Scientist: The target is low calcium response locus protein R from Pseudomonas. What site does our 79-residue minibinder cover?

The target sequence is: MKRDPISEWFEQHGYEVRAHFLRKTGIQLGWRFVDSGCEVAWRCEGQRVWIVMFRRLDTRLGLANPFAALYVLAEAARSVLPAPAWLYGNVQVLADSPLAGARLGRFYQRWAGAREPQPGWFELDANRVCSLQDMRKRQKLDRA

The starting binder is: SNHPFVEILELKDTKDEVYVRIRVLSGDIRIFIYDKKTRILRVKTDKETLTFRALSYHIGNYVLFVEFEEEGTVHVLIL

Predicted starting complex, target first:
Amino acid sequence: MKRDPISEWFEQHGYEVRAHFLRKTGIQLGWRFVDSGCEVAWRCEGQRVWIVMFRRLDTRLGLANPFAALYVLAEAARSVLPAPAWLYGNVQVLADSPLAGARLGRFYQRWAGAREPQPGWFELDANRVCSLQDMRKRQKLDRA
Amino acid sequence: SNHPFVEILELKDTKDEVYVRIRVLSGDIRIFIYDKKTRILRVKTDKETLTFRALSYHIGNYVLFVEFEEEGTVHVLIL
């Protein structure tokens, strides 16, 4: 079985990567990592990184930055895949995720260049997602 | 593109049903039966049949289902 290049990037950058299964069926849906209190599962298909699941590990804890795990996944995608590299997500997965209460949903279509190639699915250019993070960091520094 | 975790052995898309038979990494067989009207997905293993509600499906290079869980966590099933 060919190794997922995104998994290799994560391991090289100090993340623990685990297999993500459909309950106890033995069917692997992809891989998963943890960052900033969130757990994200993905599957890499060509130039697309499919977001399989996105959830909060502990609902009792506040999140300082609910987008942190998304930015990490985007960095992984653009680092290992030839351009254009896409984050590919399902609206229902994201509606149930920690991102649902944030304004990022509207910003997907405006700032990250999101496309909807089929109903309920959107594509985000990984470079544009990383650019949003860079803009937010610059805005924070400018205020200081 | 090849699915890295499963081998699709048989796929039938009829008016009322999607049937998929796969081999998983262990070599075991799993059978998917999706009822298009009720949106109930049944996954048959050697020991039991697990039931999921699929919000949507797509057939092309993949059979794609979205699971709805009672605890509010939604997963994407991608074959």
């Amino acid at each position: 079985m060919k190794r997922d290049p995104i998994s290799e990037w994560f391991e090289q950058h100090g993340y623990e990567v685990r297999a993500h299964f459909l309950r106890k069926t033995g069917i692997q849906l992809g891989w998963r990592f943890v960052d900033s209190g969130c757990e994200v599962a993905w599957r890499c298909e060509g130039q697309r990184v499919w977001i399989v699941m996105f959830r909060r590990l502990d609902t009792r804890l506040g999140l300082a930055n609910p987008f942190a795990a998304l930015y990490v996944l985007a960095e992984a995608a653009r680092s290992v895949l030839p351009a254009p590299a896409w984050l590919y997500g399902n609206v229902q997965v994201l509606a149930d995720s920690p991102l649902a209460g944030a304004r990022l949903g509207r910003f997907y279509q405006r700032w990250a260049g999101a496309r909807e190639p089929q109903p309920g699915w959107f594509e985000l250019d990984a470079n544009r997602v990383c650019s949003l993070q860079d803009m937010r960091k610059r805005q924070k520094l400018d205020r200081a | 593109s090849n699915h890295p975790f499963v081998e699709i052995l048989e796929l039938k898309d009829t008016k009322d049903e999607v049937y998929v038979r796969i081999r998983v990494l262990s070599g075991d067989i799993r059978i998917f039966i999706y009822d298009k009207k009720t949106r109930i997905l049944r996954v048959k293993t050697d020991k039991e049949t697990l039931t999921f509600r699929a919000l949507s499906y797509h057939i092309g290079n993949y059979v794609l289902f979205v699971e709805f869980e009672e605890e509010g966590t939604v997963h994407v099933l991608i074959l």

Colleague: It covers several strands, a nearby helix and the target loop from Leu22 to Gln28. Binder Val76 pairs backbone to backbone with target Val52, hydrophobic binder side chains gather around target Ile27, and binder Phe5 lies near target Trp31 and Arg43. All structures and binding outcomes here are predictions, and experiments might show otherwise.

Scientist: What happens when the binder takes Arg30 to Lys and Ile78 to Tyr?

Colleague: Predicted binding is essentially unchanged. Lysine, like arginine, hydrogen bonds to the backbone of target Thr25 and rests against target Ile27. Tyrosine keeps isoleucine's partners, target Arg43 and Trp50. Both seem to fill the old roles, and the starting design remains the current lead.

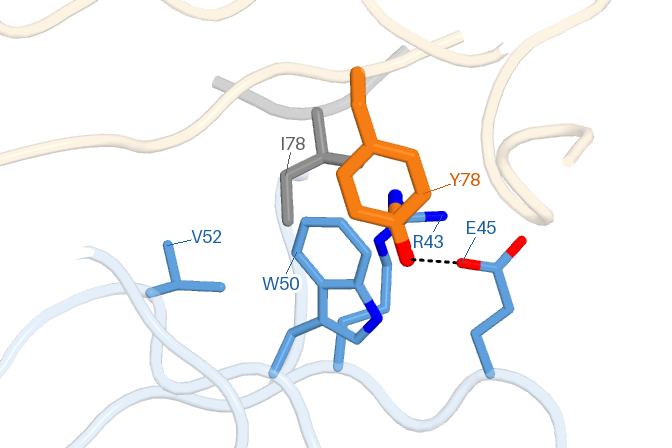
Binder Ile78 to Tyr near target Arg43 and Trp50, with the old side chain gray, the new one orange and target residues blue. Here and below, any dashes link polar atoms that lie close in one sampled model; the text follows the consensus of the predictions, so the two can differ.

Scientist: How about Phe5 to Ser with Gly72 to Lys?

Colleague: That candidate is a poorer predicted binder. The phenylalanine ring lies across target Gln28 through Trp31 and Arg43, whereas the small, polar serine finds no lasting contact. Binder position 72 only grazes target Asp96 either way, so the missing ring is the likelier cause.

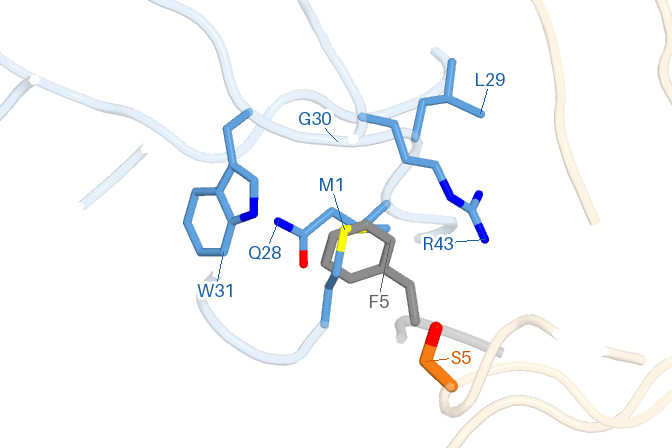
Binder Phe5 to Ser beside target Gln28 through Trp31 and Arg43.

Scientist: And Phe5 to Pro with Val66 to Ser?

Colleague: Predicted binding is reduced. Proline touches target Met1 and Arg43 but leaves the rest of the ring's patch uncovered, while serine gives up valine's contact with target Gln92. Either loss of packing could contribute.

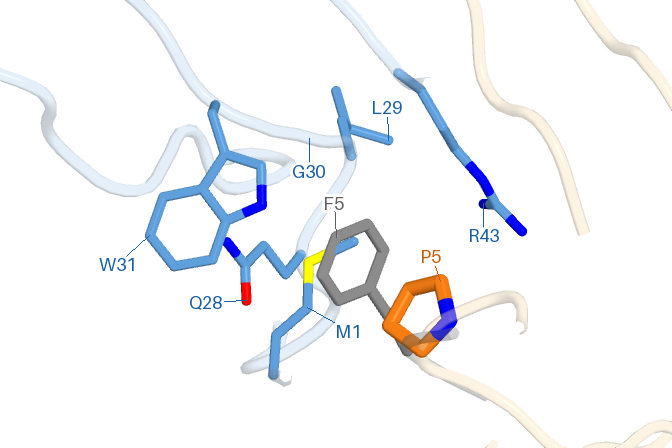
Binder Phe5 to Pro with target Met1, Trp31 and Arg43.

Scientist: What does His3 to Asn do alone?

Colleague: It is predicted to strengthen binding, and this candidate becomes the current lead. Asparagine stays against target Arg43, though without histidine's hydrogen bond. Elsewhere, binder Thr73 gains packing with target Met53 and Arg55, while binder Glu67 loses its salt bridge to target Arg23. The replacement earns the credit, but these mixed changes don't clearly explain why.

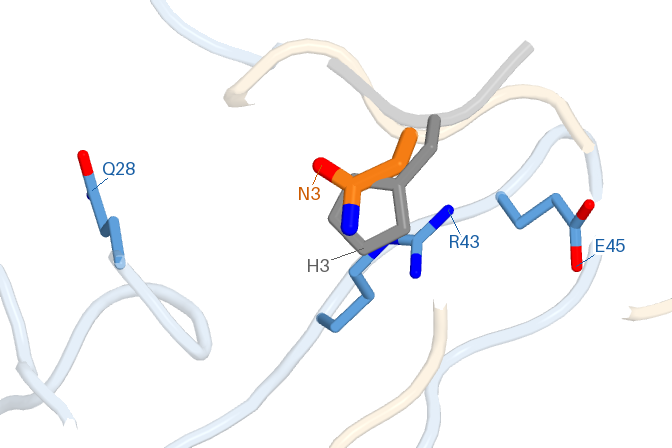
Binder His3 to Asn near target Gln28, Arg43 and Glu45.

Scientist: Keeping Asn3, what about Phe52 to Arg and Glu70 to Gln?

Colleague: They are predicted to impair binding severely, and the binder cannot be placed reliably. In the current lead, Phe52 lies against target Leu22 and Arg23, and Glu70 forms a salt bridge with that arginine. Adding a positive charge there while removing a negative one plausibly makes the region repulsive.

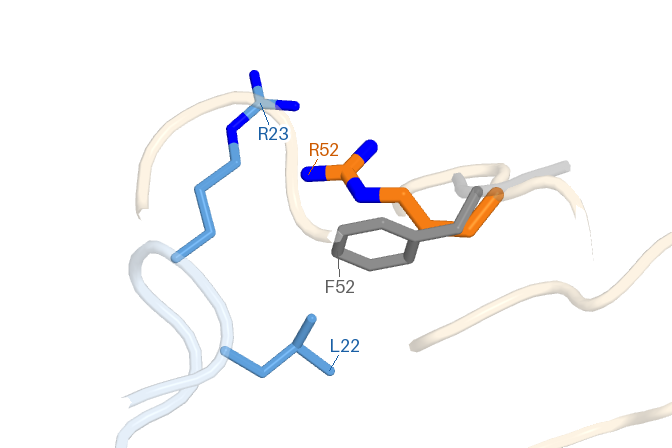
Binder Phe52 to Arg, overlaid on the earlier design's pose, by target Leu22 and Arg23.

Scientist: How does Leu50 to Arg fare?

Colleague: It is predicted to destabilize the complex. Leucine rests against target Lys24 in the current lead, and arginine brings a positive charge close to both that lysine and target Arg23. Repulsion from this basic loop is a reasonable explanation.

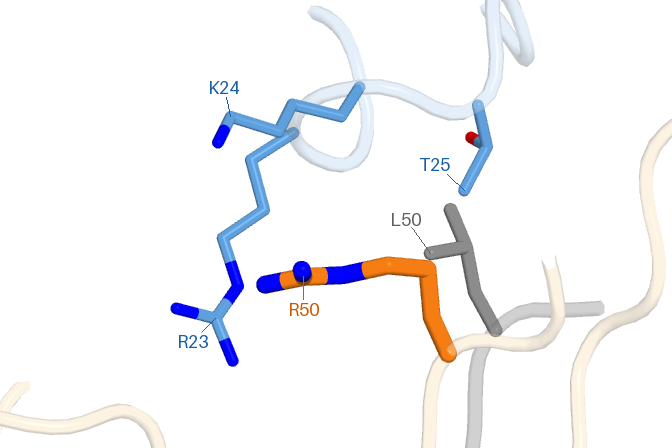
Binder Leu50 to Arg facing target Arg23, Lys24 and Thr25.

Scientist: What comes of Glu67 to Ser with Thr73 to Ile?

Colleague: Predicted binding stays about the same. Serine drops the hydrogen bonds that glutamate makes to target Asn90 and Trp121, while isoleucine meets target Met53 and Arg55 just as threonine does. Those bonds may be worth little, or the two replacements may offset each other.

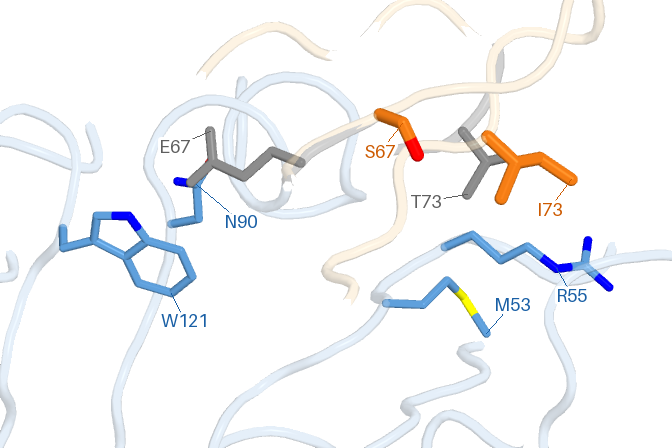
Binder Thr73 to Ile and Glu67 to Ser with target Met53, Arg55, Asn90 and Trp121.

Scientist: Suppose Arg30 to Lys comes with Ile78 to Leu?

Colleague: Predicted binding is again unchanged. Lysine preserves the contacts with target Thr25 and Ile27. Leucine keeps the packing against target Arg43 and Trp50, along with a backbone hydrogen bond to that arginine, as one might expect of so similar a residue.

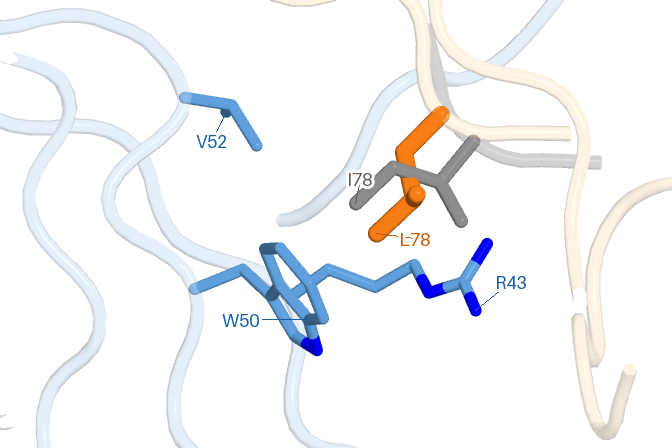
Binder Ile78 to Leu beside target Arg43, Trp50 and Val52.

Scientist: And Phe32 to Tyr with Leu77 to Gln?

Colleague: This is a far poorer predicted binder, with no dependable bound arrangement. In the current lead, Phe32 touches target Ile27 and Leu77 touches target Leu29. Both replacements bring polar groups to hydrophobic contacts, where shedding water is probably costly, but their effects can't be separated.

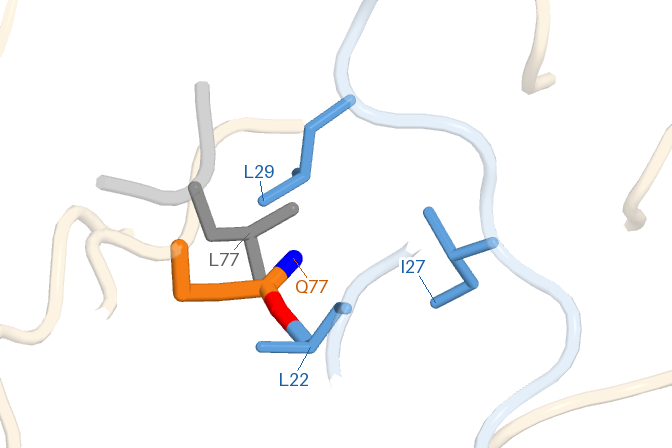
Binder Leu77 to Gln near target Leu22, Ile27 and Leu29.

Scientist: What about Arg30 to Tyr with Leu77 to Met?

Colleague: There is little change in predicted binding. Tyrosine stays against target Ile27, trading the hydrogen bond to target Thr25's backbone for one to target Gly26's. Methionine keeps target Leu29 and also reaches target Leu22, suggesting that another hydrophobic side chain can serve here.

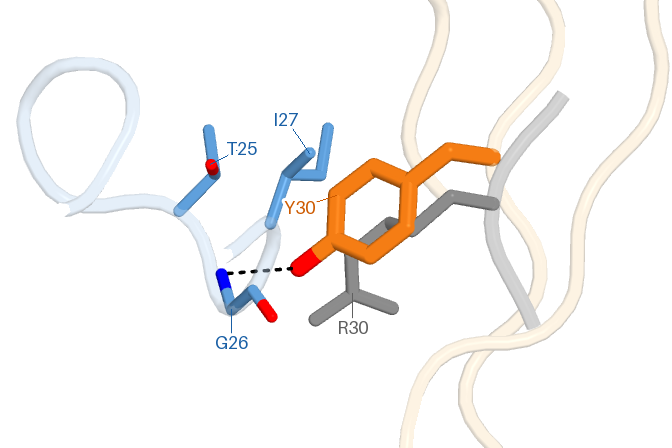
Binder Arg30 to Tyr alongside target Thr25, Gly26 and Ile27.

Scientist: How does His58 to Asp compare?

Colleague: It leaves predicted binding about level. Histidine hydrogen bonds to target Gln118, which aspartate only brushes. That bond apparently adds little, perhaps because water can satisfy the same groups.

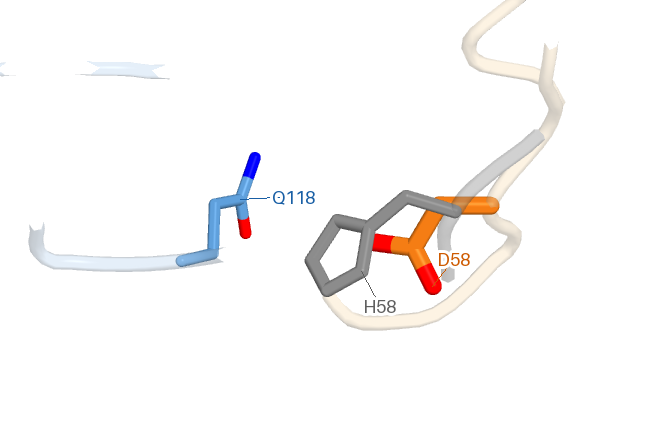
Binder His58 to Asp next to target Gln118.

Scientist: What follows from Asn3 to Asp and His75 to Tyr?

Colleague: Predicted binding is sharply reduced, and the binder's placement becomes uncertain. In the current lead, Asn3 touches target Arg43, while His75 hydrogen bonds to target His20 and lies against target Leu29. The larger tyrosine may not fit there, although the new charge at binder position 3 could also matter.

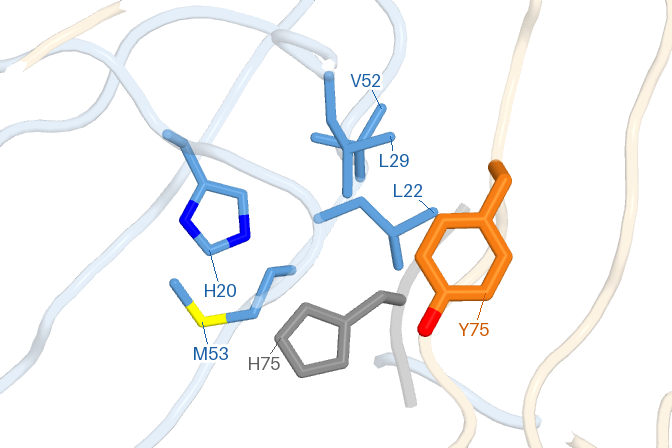
Binder His75 to Tyr, overlaid on the earlier design's pose, among target His20, Leu22 and Leu29.

Scientist: And Asn2 to Ser?

Colleague: Predicted binding is effectively unchanged. Either small polar side chain only skims target Arg43 and Glu45, so little seems to depend on the choice. The current lead still carries just His3 to Asn.

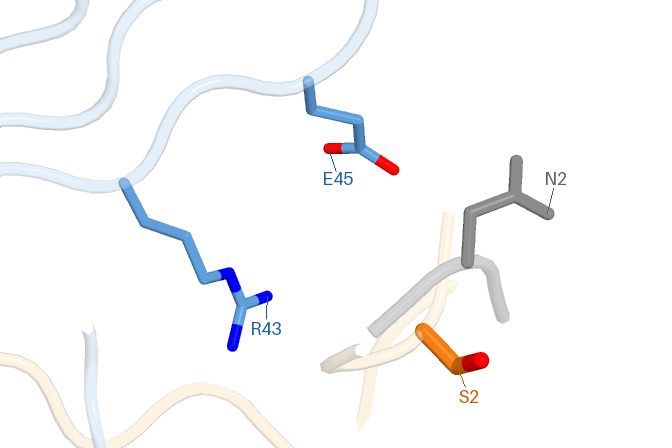
Binder Asn2 to Ser near target Arg43 and Glu45.

Scientist: What do Leu64 to Val and Glu69 to Asp do?

Colleague: Together they are predicted to stabilize the complex, and both are carried forward. Neither old residue holds a steady target contact in the preceding lead. Valine now meets target Trp121, as does binder Tyr57, which also hydrogen bonds to target Asn90. Aspartate just reaches target Arg23. Valine suits strands and may help this one settle, but its share isn't isolated.

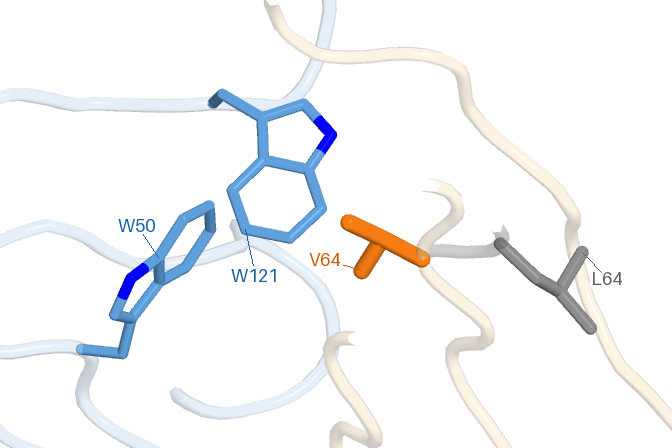
Binder Leu64 to Val by target Trp50 and Trp121, with the old binder overlaid on the new pose.

Scientist: From there, how about Phe5 to Asp with Leu77 to Phe?

Colleague: The pair is predicted to weaken binding. Aspartate retains only target Met1 from the ring's broad patch. The new Phe77 extends beyond target Leu29 to target Leu22 and Ile27, but that apparently fails to compensate. This fits the other candidates lacking binder Phe5, though each has a second replacement.

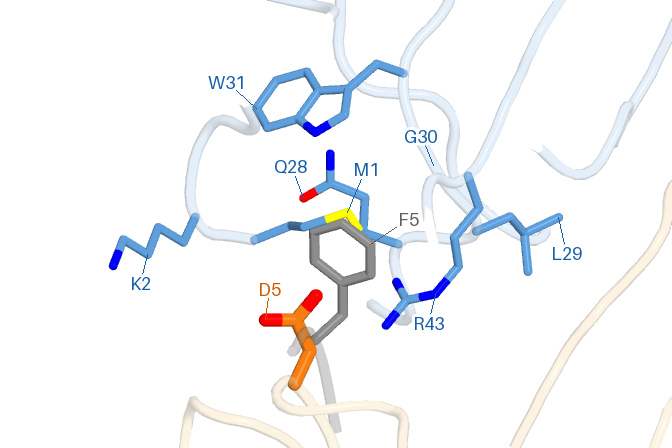
Binder Phe5 to Asp with target Met1, Gln28 through Trp31 and Arg43.

Scientist: What about Leu25 to Ile with Tyr62 to Asn?

Colleague: That makes a poorer predicted binder. Asparagine keeps tyrosine's hydrogen bond to target Glu45 but loses the ring's packing against that residue and target Trp50. Isoleucine also loosens the contact with target Met1. Lost packing at either site could be responsible.

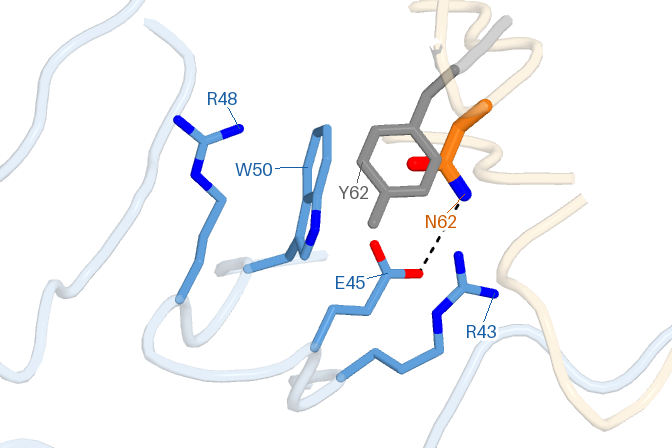
Binder Tyr62 to Asn near target Glu45, Arg48 and Trp50.

Scientist: What is the effect of Glu70 to Asp?

Colleague: Predicted binding hardly moves. In the current lead, glutamate makes only glancing contact with target Arg23, and the shorter aspartate does likewise with the same charge.

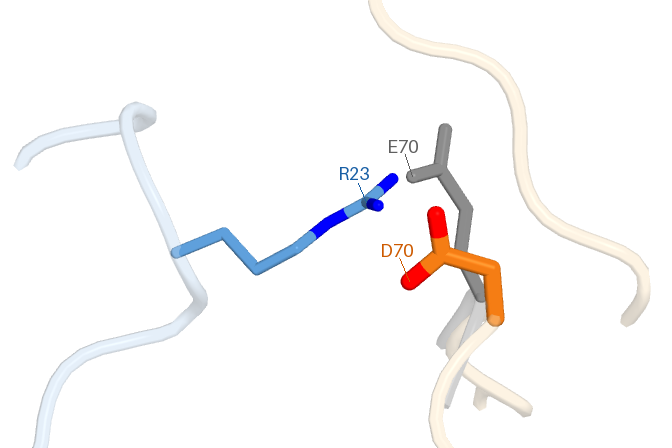
Binder Glu70 to Asp beside target Arg23.

Scientist: And Phe32 to Leu with Glu67 to Val?

Colleague: Predicted binding is improved, making this candidate the current lead. Leucine keeps the contact with target Ile27, and valine keeps that with target Leu22, a hydrophobic partner it probably suits better than glutamate does. Binder Leu50 and Phe52 also gain packing against target Thr25, and binder Asp69 forms a salt bridge with target Arg23. The smaller side chains may let the binder fit this loop more closely, though neither can be credited alone.

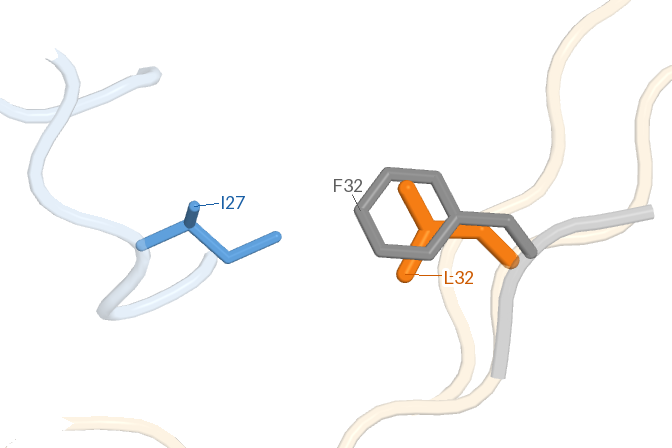
Binder Phe32 to Leu next to target Ile27.

Scientist: How does Asn3 to Gln fare?

Colleague: Predicted binding is about unchanged, so asparagine stays. The longer glutamine only grazes target Arg43, which asparagine rests against, suggesting that close contact there is dispensable.

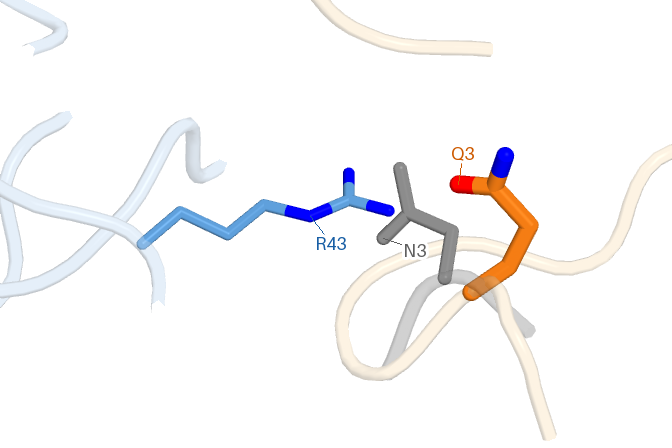
Binder Asn3 to Gln near target Arg43.

Scientist: Which candidate ranks highest overall?

Colleague: The one combining His3 to Asn, Phe32 to Leu, Leu64 to Val, Glu67 to Val and Glu69 to Asp. It is a far better predicted binder than the start, and its interface is modelled with confidence.

Its sequence is: SNNPFVEILELKDTKDEVYVRIRVLSGDIRILIYDKKTRILRVKTDKETLTFRALSYHIGNYVVFVVFDEEGTVHVLIL

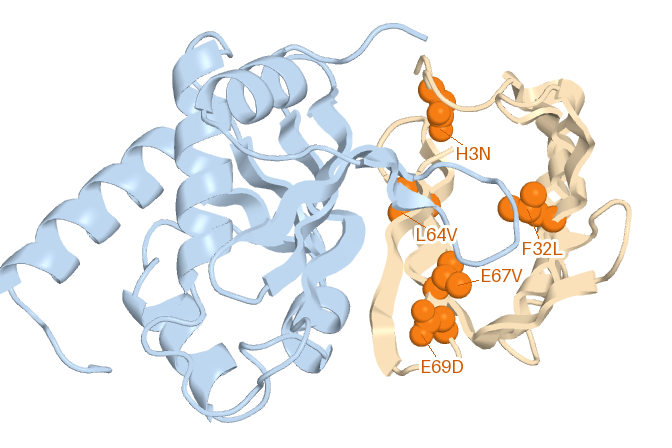
The whole final complex, with the target pale blue, the binder pale orange and side chains that differ from the start as orange spheres.

Scientist: So what does this target want from a binder?

Colleague: The predictions favor hydrophobic cover along the target's loop: binder Ile22, Val24 and Leu32 around target Ile27, binder Phe52 and Val67 against target Leu22, and leucine or methionine at binder position 77 against target Leu29. Acidic binder residues, Asp69 and Glu71, complement target Arg23.

Beyond the loop, they favor keeping the rings of binder Phe5, Tyr62 and His75, with an uncharged amide at binder position 3. Binder Val64 and Val66 offer compact packing against target Trp121, and binder Val76 maintains the backbone pairing with target Val52. Binder positions 2, 30, 58 and 78 accept the alternatives tried.

They disfavor added positive charge near target Arg23 and Lys24. With less certainty, since those replacements come in pairs, they also disfavor small side chains at binder positions 5 and 62 and polar groups at binder positions 32 and 77, facing target Ile27 and Leu29.